# A helical minibinder against bacterial E2 family protein E

The target was bacterial E2 family protein E, or possibly one domain of it: MSGILAMQLEQLRERFGDVQTRQLPSGTTLVTVPGVRLPEGWSKASTTIRFIVPPGYPFAQLDCFWSDPELRLAHGGPPQNSAPTPIPETVEPALWFSWHLTGPWNPNRDTLSTWMNVVIDRMRQVQ

The starting binder had 75 residues: NELSEEEYEAELNADAESRAFRRIMREYRGKSLAEALRVAVRIMREEGLSEADIRVYGRMFLKYVRRERRRRARQ

Co-folded model of the target and the binder:
């Protein structure tokens, strides 16, 4: 694991606590952020958030994320831009969110911690 | 002598990939795509990355530069 990734994981752990990582066969790193608080309007008060760090990070960008597979809107409907899709290179069920950085990826600016801001901003849209 | 917290953190980040990244981001600017890739590959070799890693990082670096240049062209 590169020193850049290691440092950014420590930054993430300062914010979220027990962040777990797992190396996948392709050389991707699966990041697991437990206990992410959700606003009113979701079916749960919190969810685990997971995302992948591709080989060649930080030149390769972060994109998309996964929540608990059962997460829904409080009225029971599925969230927008989501689909039940297992975590890549695993058989683990999850709810995939098709969500992207709105601006260009900047390897000097964008980090695991700033990616979680993008995730949290999506989850604030209770839709 | 014990390492300061600052020195210890610097040691954790003083790996070949981190050094290469910092140098590449400083040195590639203002160059053609071909020149930027040559600089990036040279730096990665100087820092001791394996040829397999250089191929991965080089591919992703080139994609990043192309995307950045397309964005600038649209502005």
């Amino acid at each position: 694991m590169s020193g850049i990734l290691a440092m950014q994981l420590e930054q993430l752990r300062e914010r979220f606590g027990d962040v777990q990582t797992r190396q996948l066969p392709s050389g991707t790193t699966l990041v697991t952020v437990p206990g992410v608080r959700l606003p009113e309007g979701w079916s749960k008060a919190s969810t685990t958030i997971r995302f992948i760090v591709p080989p060649g990070y930080p030149f390769a960008q972060l994109d998309c994320f996964w929540s608990d597979p059962e997460l829904r809107l409080a009225h029971g409907g599925p969230p927008q831009n989501s689909a039940p899709t297992p975590i890549p290179e695993t058989v683990e069920p999850a709810l995939w969110f098709s969500w992207h950085l709105t601006g260009p990826w900047n390897p000097n600016r964008d980090t695991l911690s700033t990616w979680m801001n993008v995730v949290i901003d999506r989850m604030r849209q209770v839709q | 002598n014990e390492l300061s917290e600052e020195e210890y953190e610097a040691e954790l980040n003083a790996d070949a990939e981190s050094r290469a990244f910092r140098r590449i981001m400083r040195e590639y600017r203002g160059k053609s795509l071909a020149e930027a890739l040559r600089v990036a590959v040279r730096i990665m070799r100087e820092e001791g990355l394996s040829e397999a890693d250089i191929r991965v990082y080089g591919r992703m670096f080139l994609k990043y530069v192309r995307r950045e240049r397309r964005r600038r062209a649209r502005q």

The site on the target combined the beginning of the chain (S2, G3, I4, A6 and M7), a loop running from P55 to Q61, and loop residues P104, W105, P107 and N108. It offered mostly nonpolar side chains, interspersed with backbone groups able to form hydrogen bonds. The binder faced it with helices 1 and 3.

Every structure and every effect on binding described here came from computation, not from experiment. Each round made one or two replacements in the best design so far, called the parent, and was judged against it.

## Helix 1 and the surface around target F59

Round 1 made S18Y+F21E in the starting binder. S18 had packed against target I4 and hydrogen-bonded to its backbone, while F21 had lain among target I4, P58, F59 and P107. The modelled interaction became much weaker, and the variant could not be placed reliably on the target. A carboxylate among nonpolar groups was a plausible cause, although this round could not separate the two replacements.

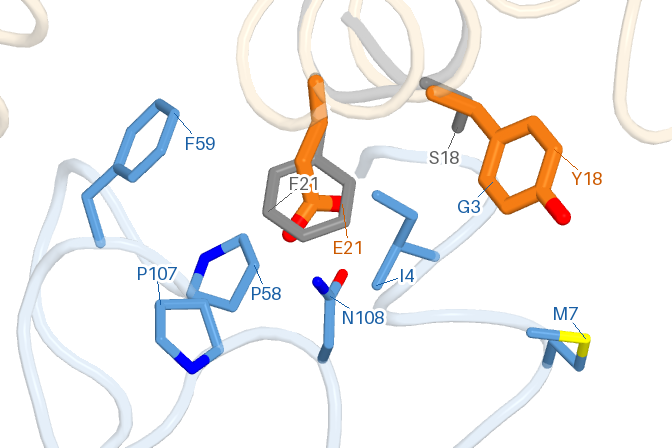
Binder S18Y+F21E is laid onto the parent's pose near target I4, P58, F59 and P107, with old side chains gray, new ones orange and target residues blue. These views use one predicted model apiece and draw its polar contacts as dashes; the discussion ignores those that don't recur across predictions.

In round 2, F61V put a small branched side chain on helix 3, where phenylalanine had rested against target F59. By the model, this variant was far less likely to bind. No dependable pose emerged, but valine was probably too short to stand in for the contact between the two rings.

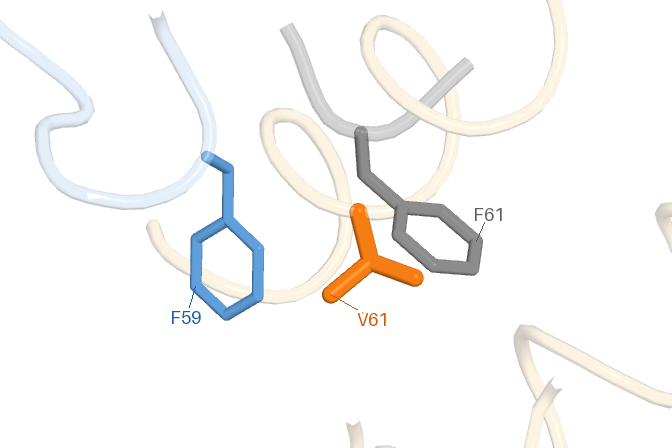
Binder F61V is shown beside target F59.

Round 3 combined F21S+E68D. Binder F21 had contacted target I4, P58, F59 and P107, whereas E68, on helix 3, had only grazed target P104 and W105. The modelled interaction weakened greatly, leaving the new contacts uncertain. Loss of the phenyl ring seemed a likelier cause than shortening a peripheral acid, though neither was tested alone.

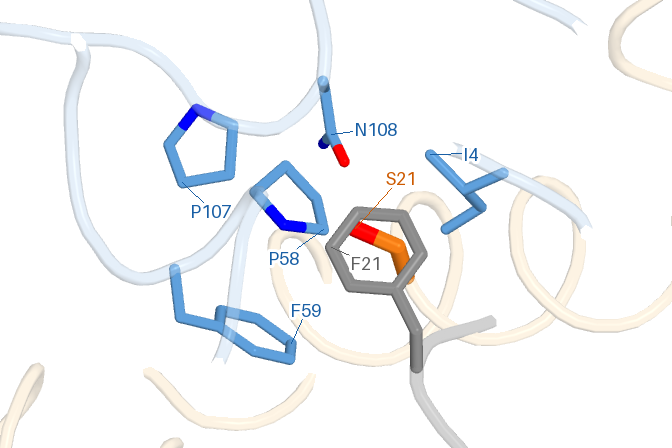
Binder F21S appears with target I4, P58, F59, P107 and N108.

Round 4 tested S18Y by itself, removing the serine that had bonded to the backbone of target I4. The model made this design less likely to bind and gave it no settled position. Tyrosine carries its hydroxyl much farther out and probably could not keep that bond. The loss was smaller than in round 1, suggesting that F21E had added a cost there.

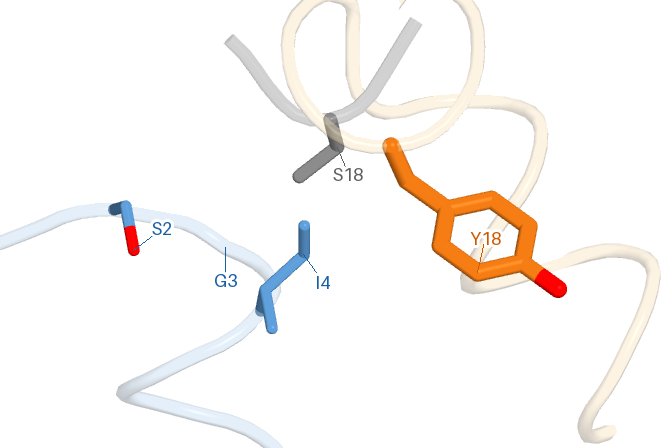
Binder S18Y is shown with target S2, G3 and I4.

With F21W, round 5 enlarged the binder ring that had sat between target I4, P58, F59 and P107. A much weaker modelled interaction resulted, with no trustworthy pose. Aromatic character was evidently not enough, and the indole may have been too bulky for the space.

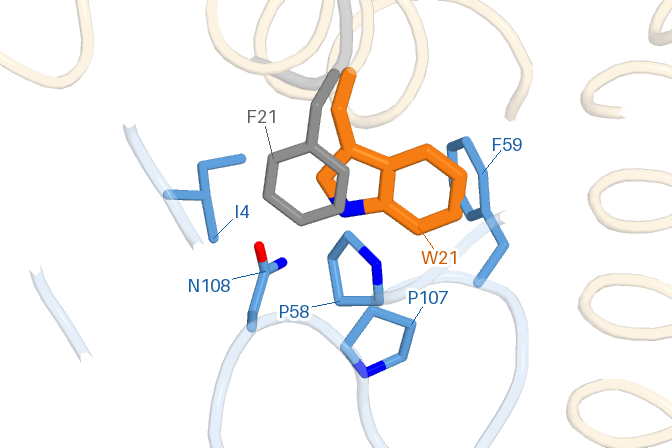
Binder F21W is laid onto the parent's pose among target I4, P58, F59 and P107.

Round 6 introduced I24L on helix 1, where isoleucine had touched target F59. Binding became less likely, by the model, and the leucine's contacts could not be established. Since the two residues are isomers, the position of the branch presumably mattered to the fit.

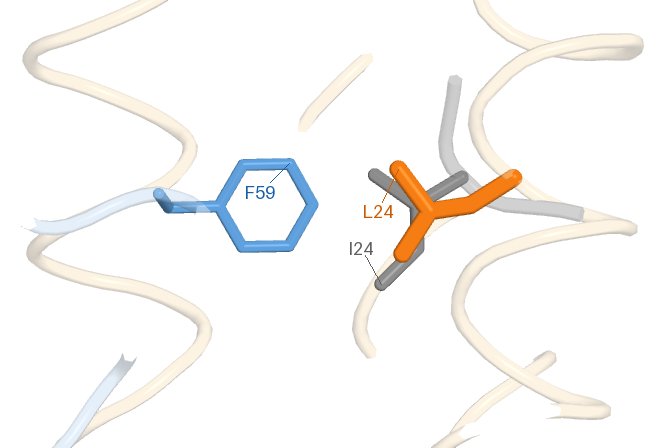
Binder I24L is drawn next to target F59.

In round 7, F61W put an indole in place of the binder phenyl ring that had met target F59. The modelled interaction got far weaker, and no reliable complex was predicted. Taken with the valine result, this suggested a space closely matched to phenylalanine.

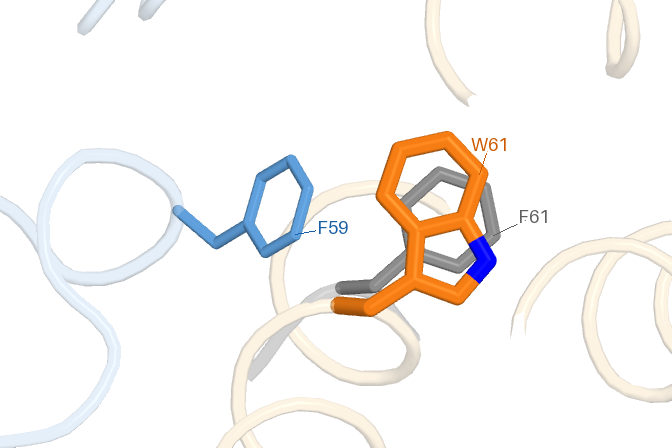
Binder F61W appears alongside target F59.

## Contacts with target G3, G56, F59 and P107

Round 8 paired D15P+Y57M. On helix 1, D15 had hydrogen-bonded to the backbone of target G3; on helix 3, binder Y57 had covered target G56 and F59. The pair was less likely to bind, by the model, and its placement was uncertain. Proline could have disturbed the helix, and methionine lacked the flat face of tyrosine, so either might have contributed.

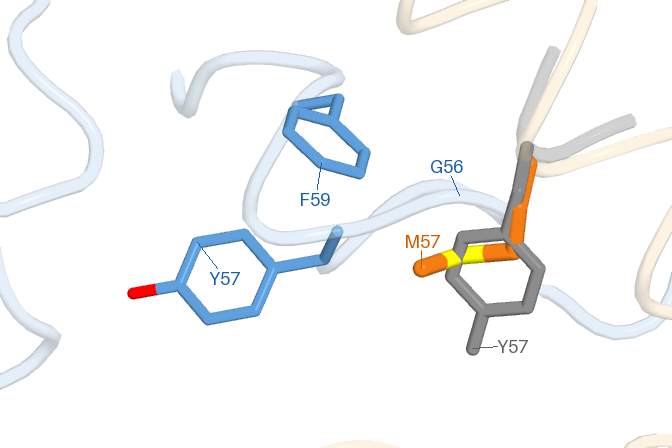
Binder Y57M is shown with target G56, Y57 and F59.

Round 9, Y64F, removed only the hydroxyl from a helix 3 ring that had leaned on target P107. The modelled interaction weakened, and no firm pose was found. The parent showed no hydrogen bond from that hydroxyl to the target, so its contacts did not explain the loss.

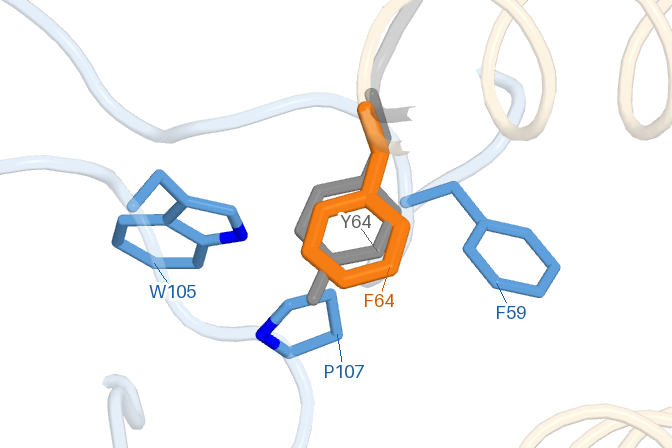
Binder Y64F is drawn with target F59, W105 and P107.

Round 10 tried F21N at the binder position surrounded by target I4, P58, F59 and P107. By the model, binding became much less likely. The geometry was unresolved, but a small polar amide would probably have shed water there without finding good hydrogen-bond partners.

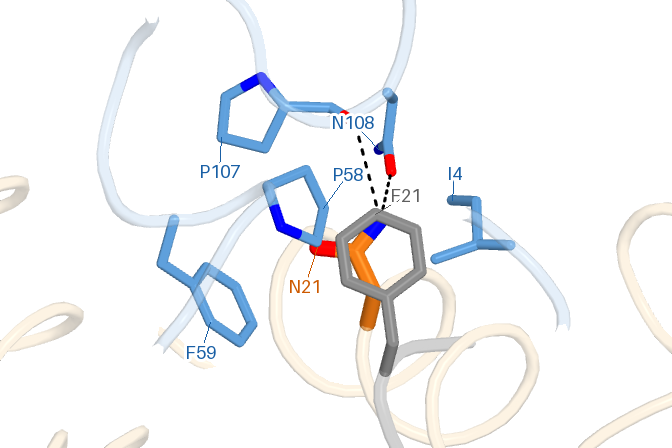
Binder F21N appears among target I4, P58, F59, P107 and N108.

In round 11, D15L replaced the aspartate that had bonded to the backbone of target G3. The result was a weaker modelled interaction without a well-defined pose. A leucine side chain cannot accept a hydrogen bond, which may have loosened this end of the interface.

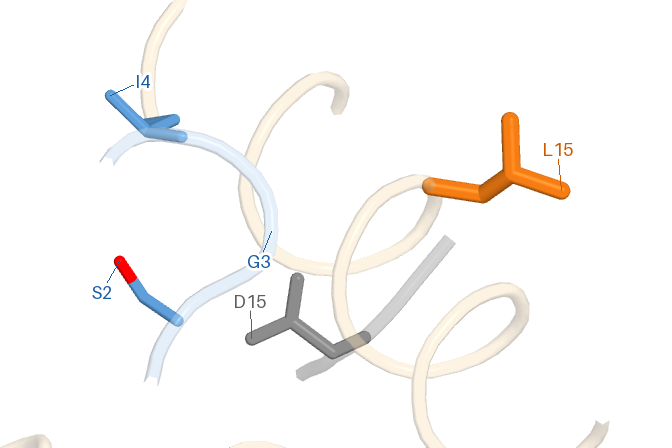
Binder D15L is laid onto the parent's pose beside target S2, G3 and I4.

Round 12 made D15N+Y64I, altering both the hydrogen-bond partner of target G3 and the ring against target P107. The variant was far less likely to bind, by the model, and could not be positioned with confidence. Asparagine can still hydrogen-bond, so the lost ring was the more obvious suspect, but the lost charge could also have mattered.

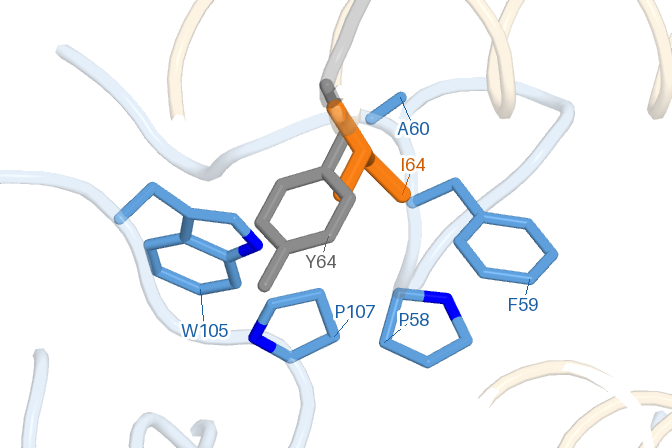
Binder Y64I is laid onto the parent's pose near target F59, W105 and P107.

M25N, in round 13, changed a helix 1 methionine that had spanned target F59 and P107. The modelled interaction weakened sharply. No credible pose was available, but asparagine was probably too short and polar to bridge the two loops.

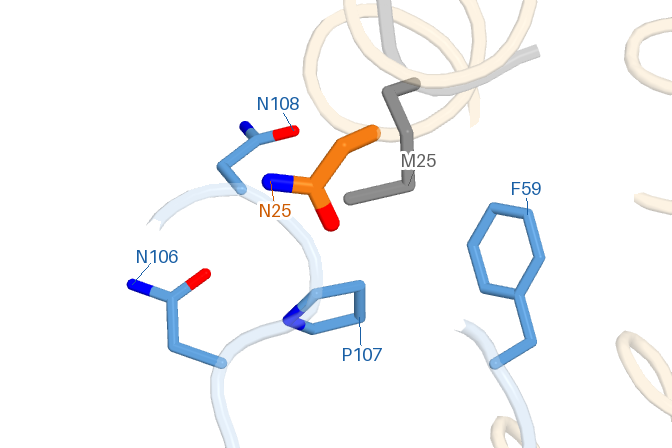
Binder M25N is shown with target F59, N106, P107 and N108.

## Helix 3 along the target's P55–Q61 loop

Round 14 used F61Y to add a hydroxyl to the binder ring adjoining target F59. This made binding less likely, by the model, and left the pose in doubt. The penalty was milder than with valine or tryptophan, perhaps because the ring shape was kept and only the polar tip fitted poorly. The starting design was still the parent.

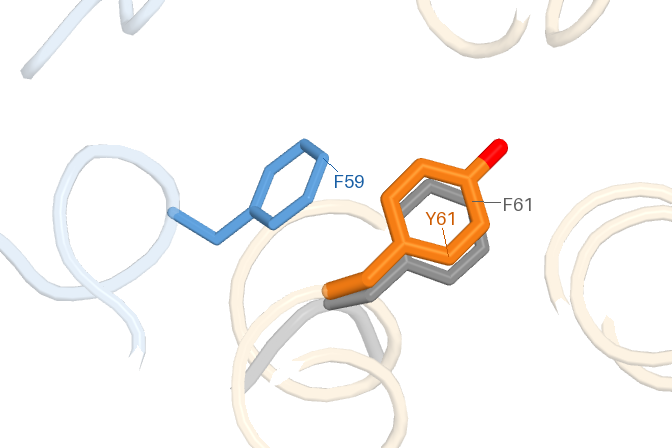
Binder F61Y is drawn beside target F59.

Round 15 made M60Y at the neighboring position, where methionine had lain against target G56, F59 and A60. The modelled interaction became much stronger, and the variant became the parent. Tyrosine touched the same target residues, so the gain probably reflected a better fit to them. Glycine leaves the backbone exposed, and a flat, rigid ring may have covered that surface better than a flexible chain.

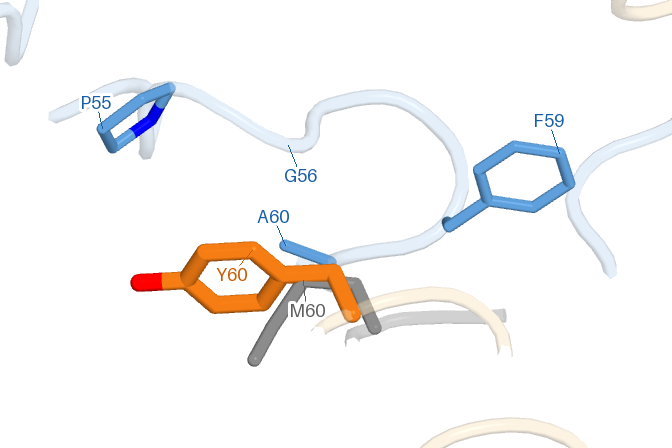
Binder M60Y appears with target P55, G56, F59 and A60.

Round 16 added Y8T+Y57W. Binder Y8, on helix 1, had touched target M7, and binder Y57 had rested on target G56 and F59. By the model, the design was more likely to bind, and both replacements were carried forward.

T8 made no persistent contact with the target. W57 kept the old partners, reached target I4 and P58, and hydrogen-bonded to the backbone of target Y57. Nearby, binder E17 gained contact with target I4, while binder S18 lost its bond to that residue's backbone. The indole's broader face and NH donor offered a likely explanation, although its effect was not isolated from that of Y8T.

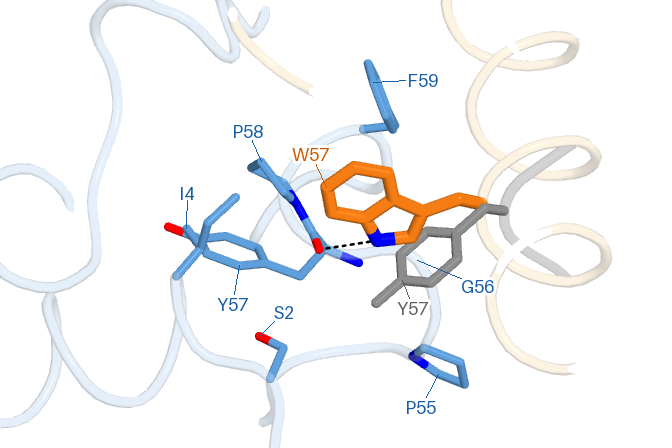
Binder Y57W is shown with target I4, G56, Y57, P58 and F59.

## Helix 1 beside target P107 and N108

In round 17, F21L placed an aliphatic side chain where the binder's ring had met target I4, P58, F59 and P107. The modelled interaction got stronger, and L21 joined the parent. Leucine retained all those contacts and added target N108. It may have fitted more easily while remaining nonpolar, unlike glutamate, serine or asparagine, and compact, unlike tryptophan. Binder W57 now shared several of its partners, so the preference might not have held in the starting design.

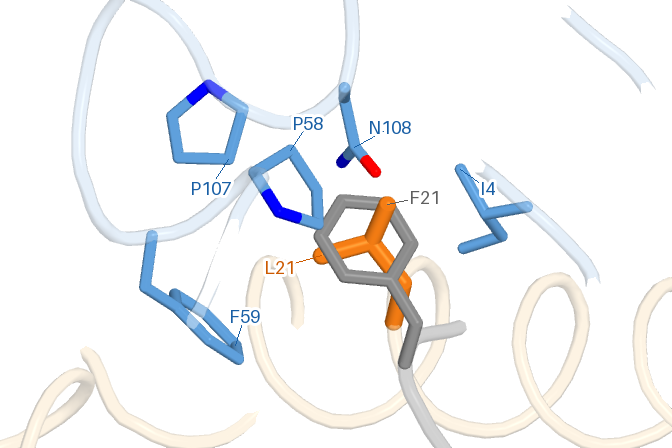
Binder F21L is drawn among target I4, P58, F59, P107 and N108.

Round 18 tested R22L, at a binder arginine that had only brushed target N108. The modelled interaction was essentially unchanged, and the parent was retained. Leucine made the same glancing contact, suggesting that this position lay too far out for either side chain to contribute much.

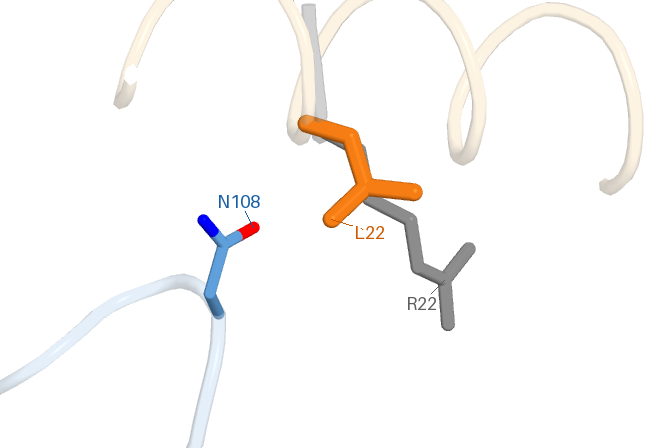
Binder R22L appears next to target N108.

Round 19 combined L21Q+R67M. Binder L21 had nestled among target I4, P58, F59, P107 and N108, and R67, on helix 3, had hydrogen-bonded to target Q61. The variant was much less likely to bind, by the model, and was set aside.

Q21 bonded to the backbone of target P107 but packed only against target I4, while M67 scarcely reached target Q61. The new bond apparently could not repay the lost nonpolar packing and the lost arginine bond, though their shares remained unknown.

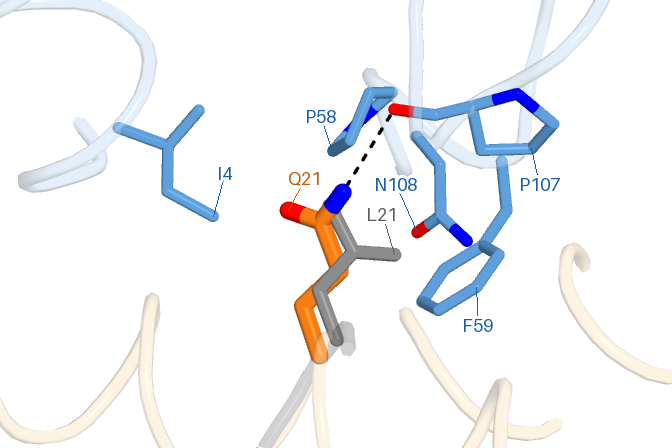
Binder L21Q is shown with target I4, P58, F59, P107 and N108.

## The interface as a whole

The best design was that of round 17, carrying Y8T+F21L+Y57W+M60Y. Its modelled interaction was far stronger than that of the starting binder, and its interface was predicted with confidence.

Its sequence was: NELSEEETEAELNADAESRALRRIMREYRGKSLAEALRVAVRIMREEGLSEADIRVWGRYFLKYVRRERRRRARQ

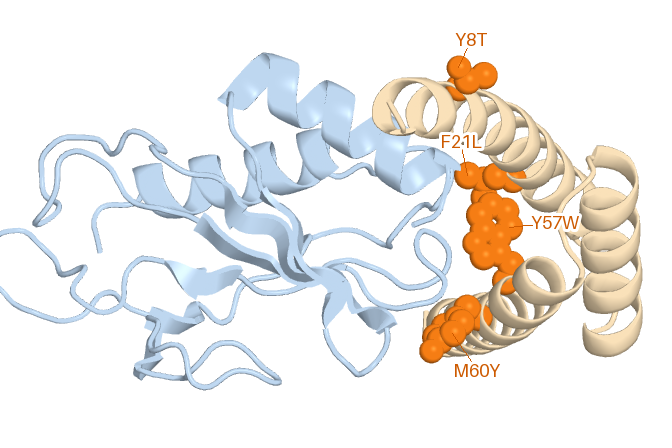
The whole final complex shows the target in pale blue and the binder in pale orange, with side chains that differ from the start as orange spheres.

The predictions favored a closely fitted nonpolar surface around target I4, P58, F59 and P107. On binder helix 1, this meant leucine at 21, isoleucine at 24 against target F59, and methionine at 25, which finally lay against target P107 and N108. On helix 3, they favored particular aromatic rings: W57 (tested only with T8) across target I4 and the G56–F59 stretch, Y60 finally over target P55, G56 and A60, F61 against target F59, and Y64 against target F59 and P107.

Polar side chains bordered this core. In the final model, binder E17 bonded to the backbone of target G3 and I4, binder R67 bonded to target Q61, and binder R71 rested on target P104.

The predictions disfavored polar or oversized residues at binder position 21, a short polar residue at 25, and, in the starting design, leucine at 15 or tyrosine at 18. Even the conservative I24L, F61Y and Y64F weakened the modelled interaction. What the predictions favored was therefore a specific shape at each core position, with flat rings along the target's exposed loop and a compact hydrophobic side chain beside them.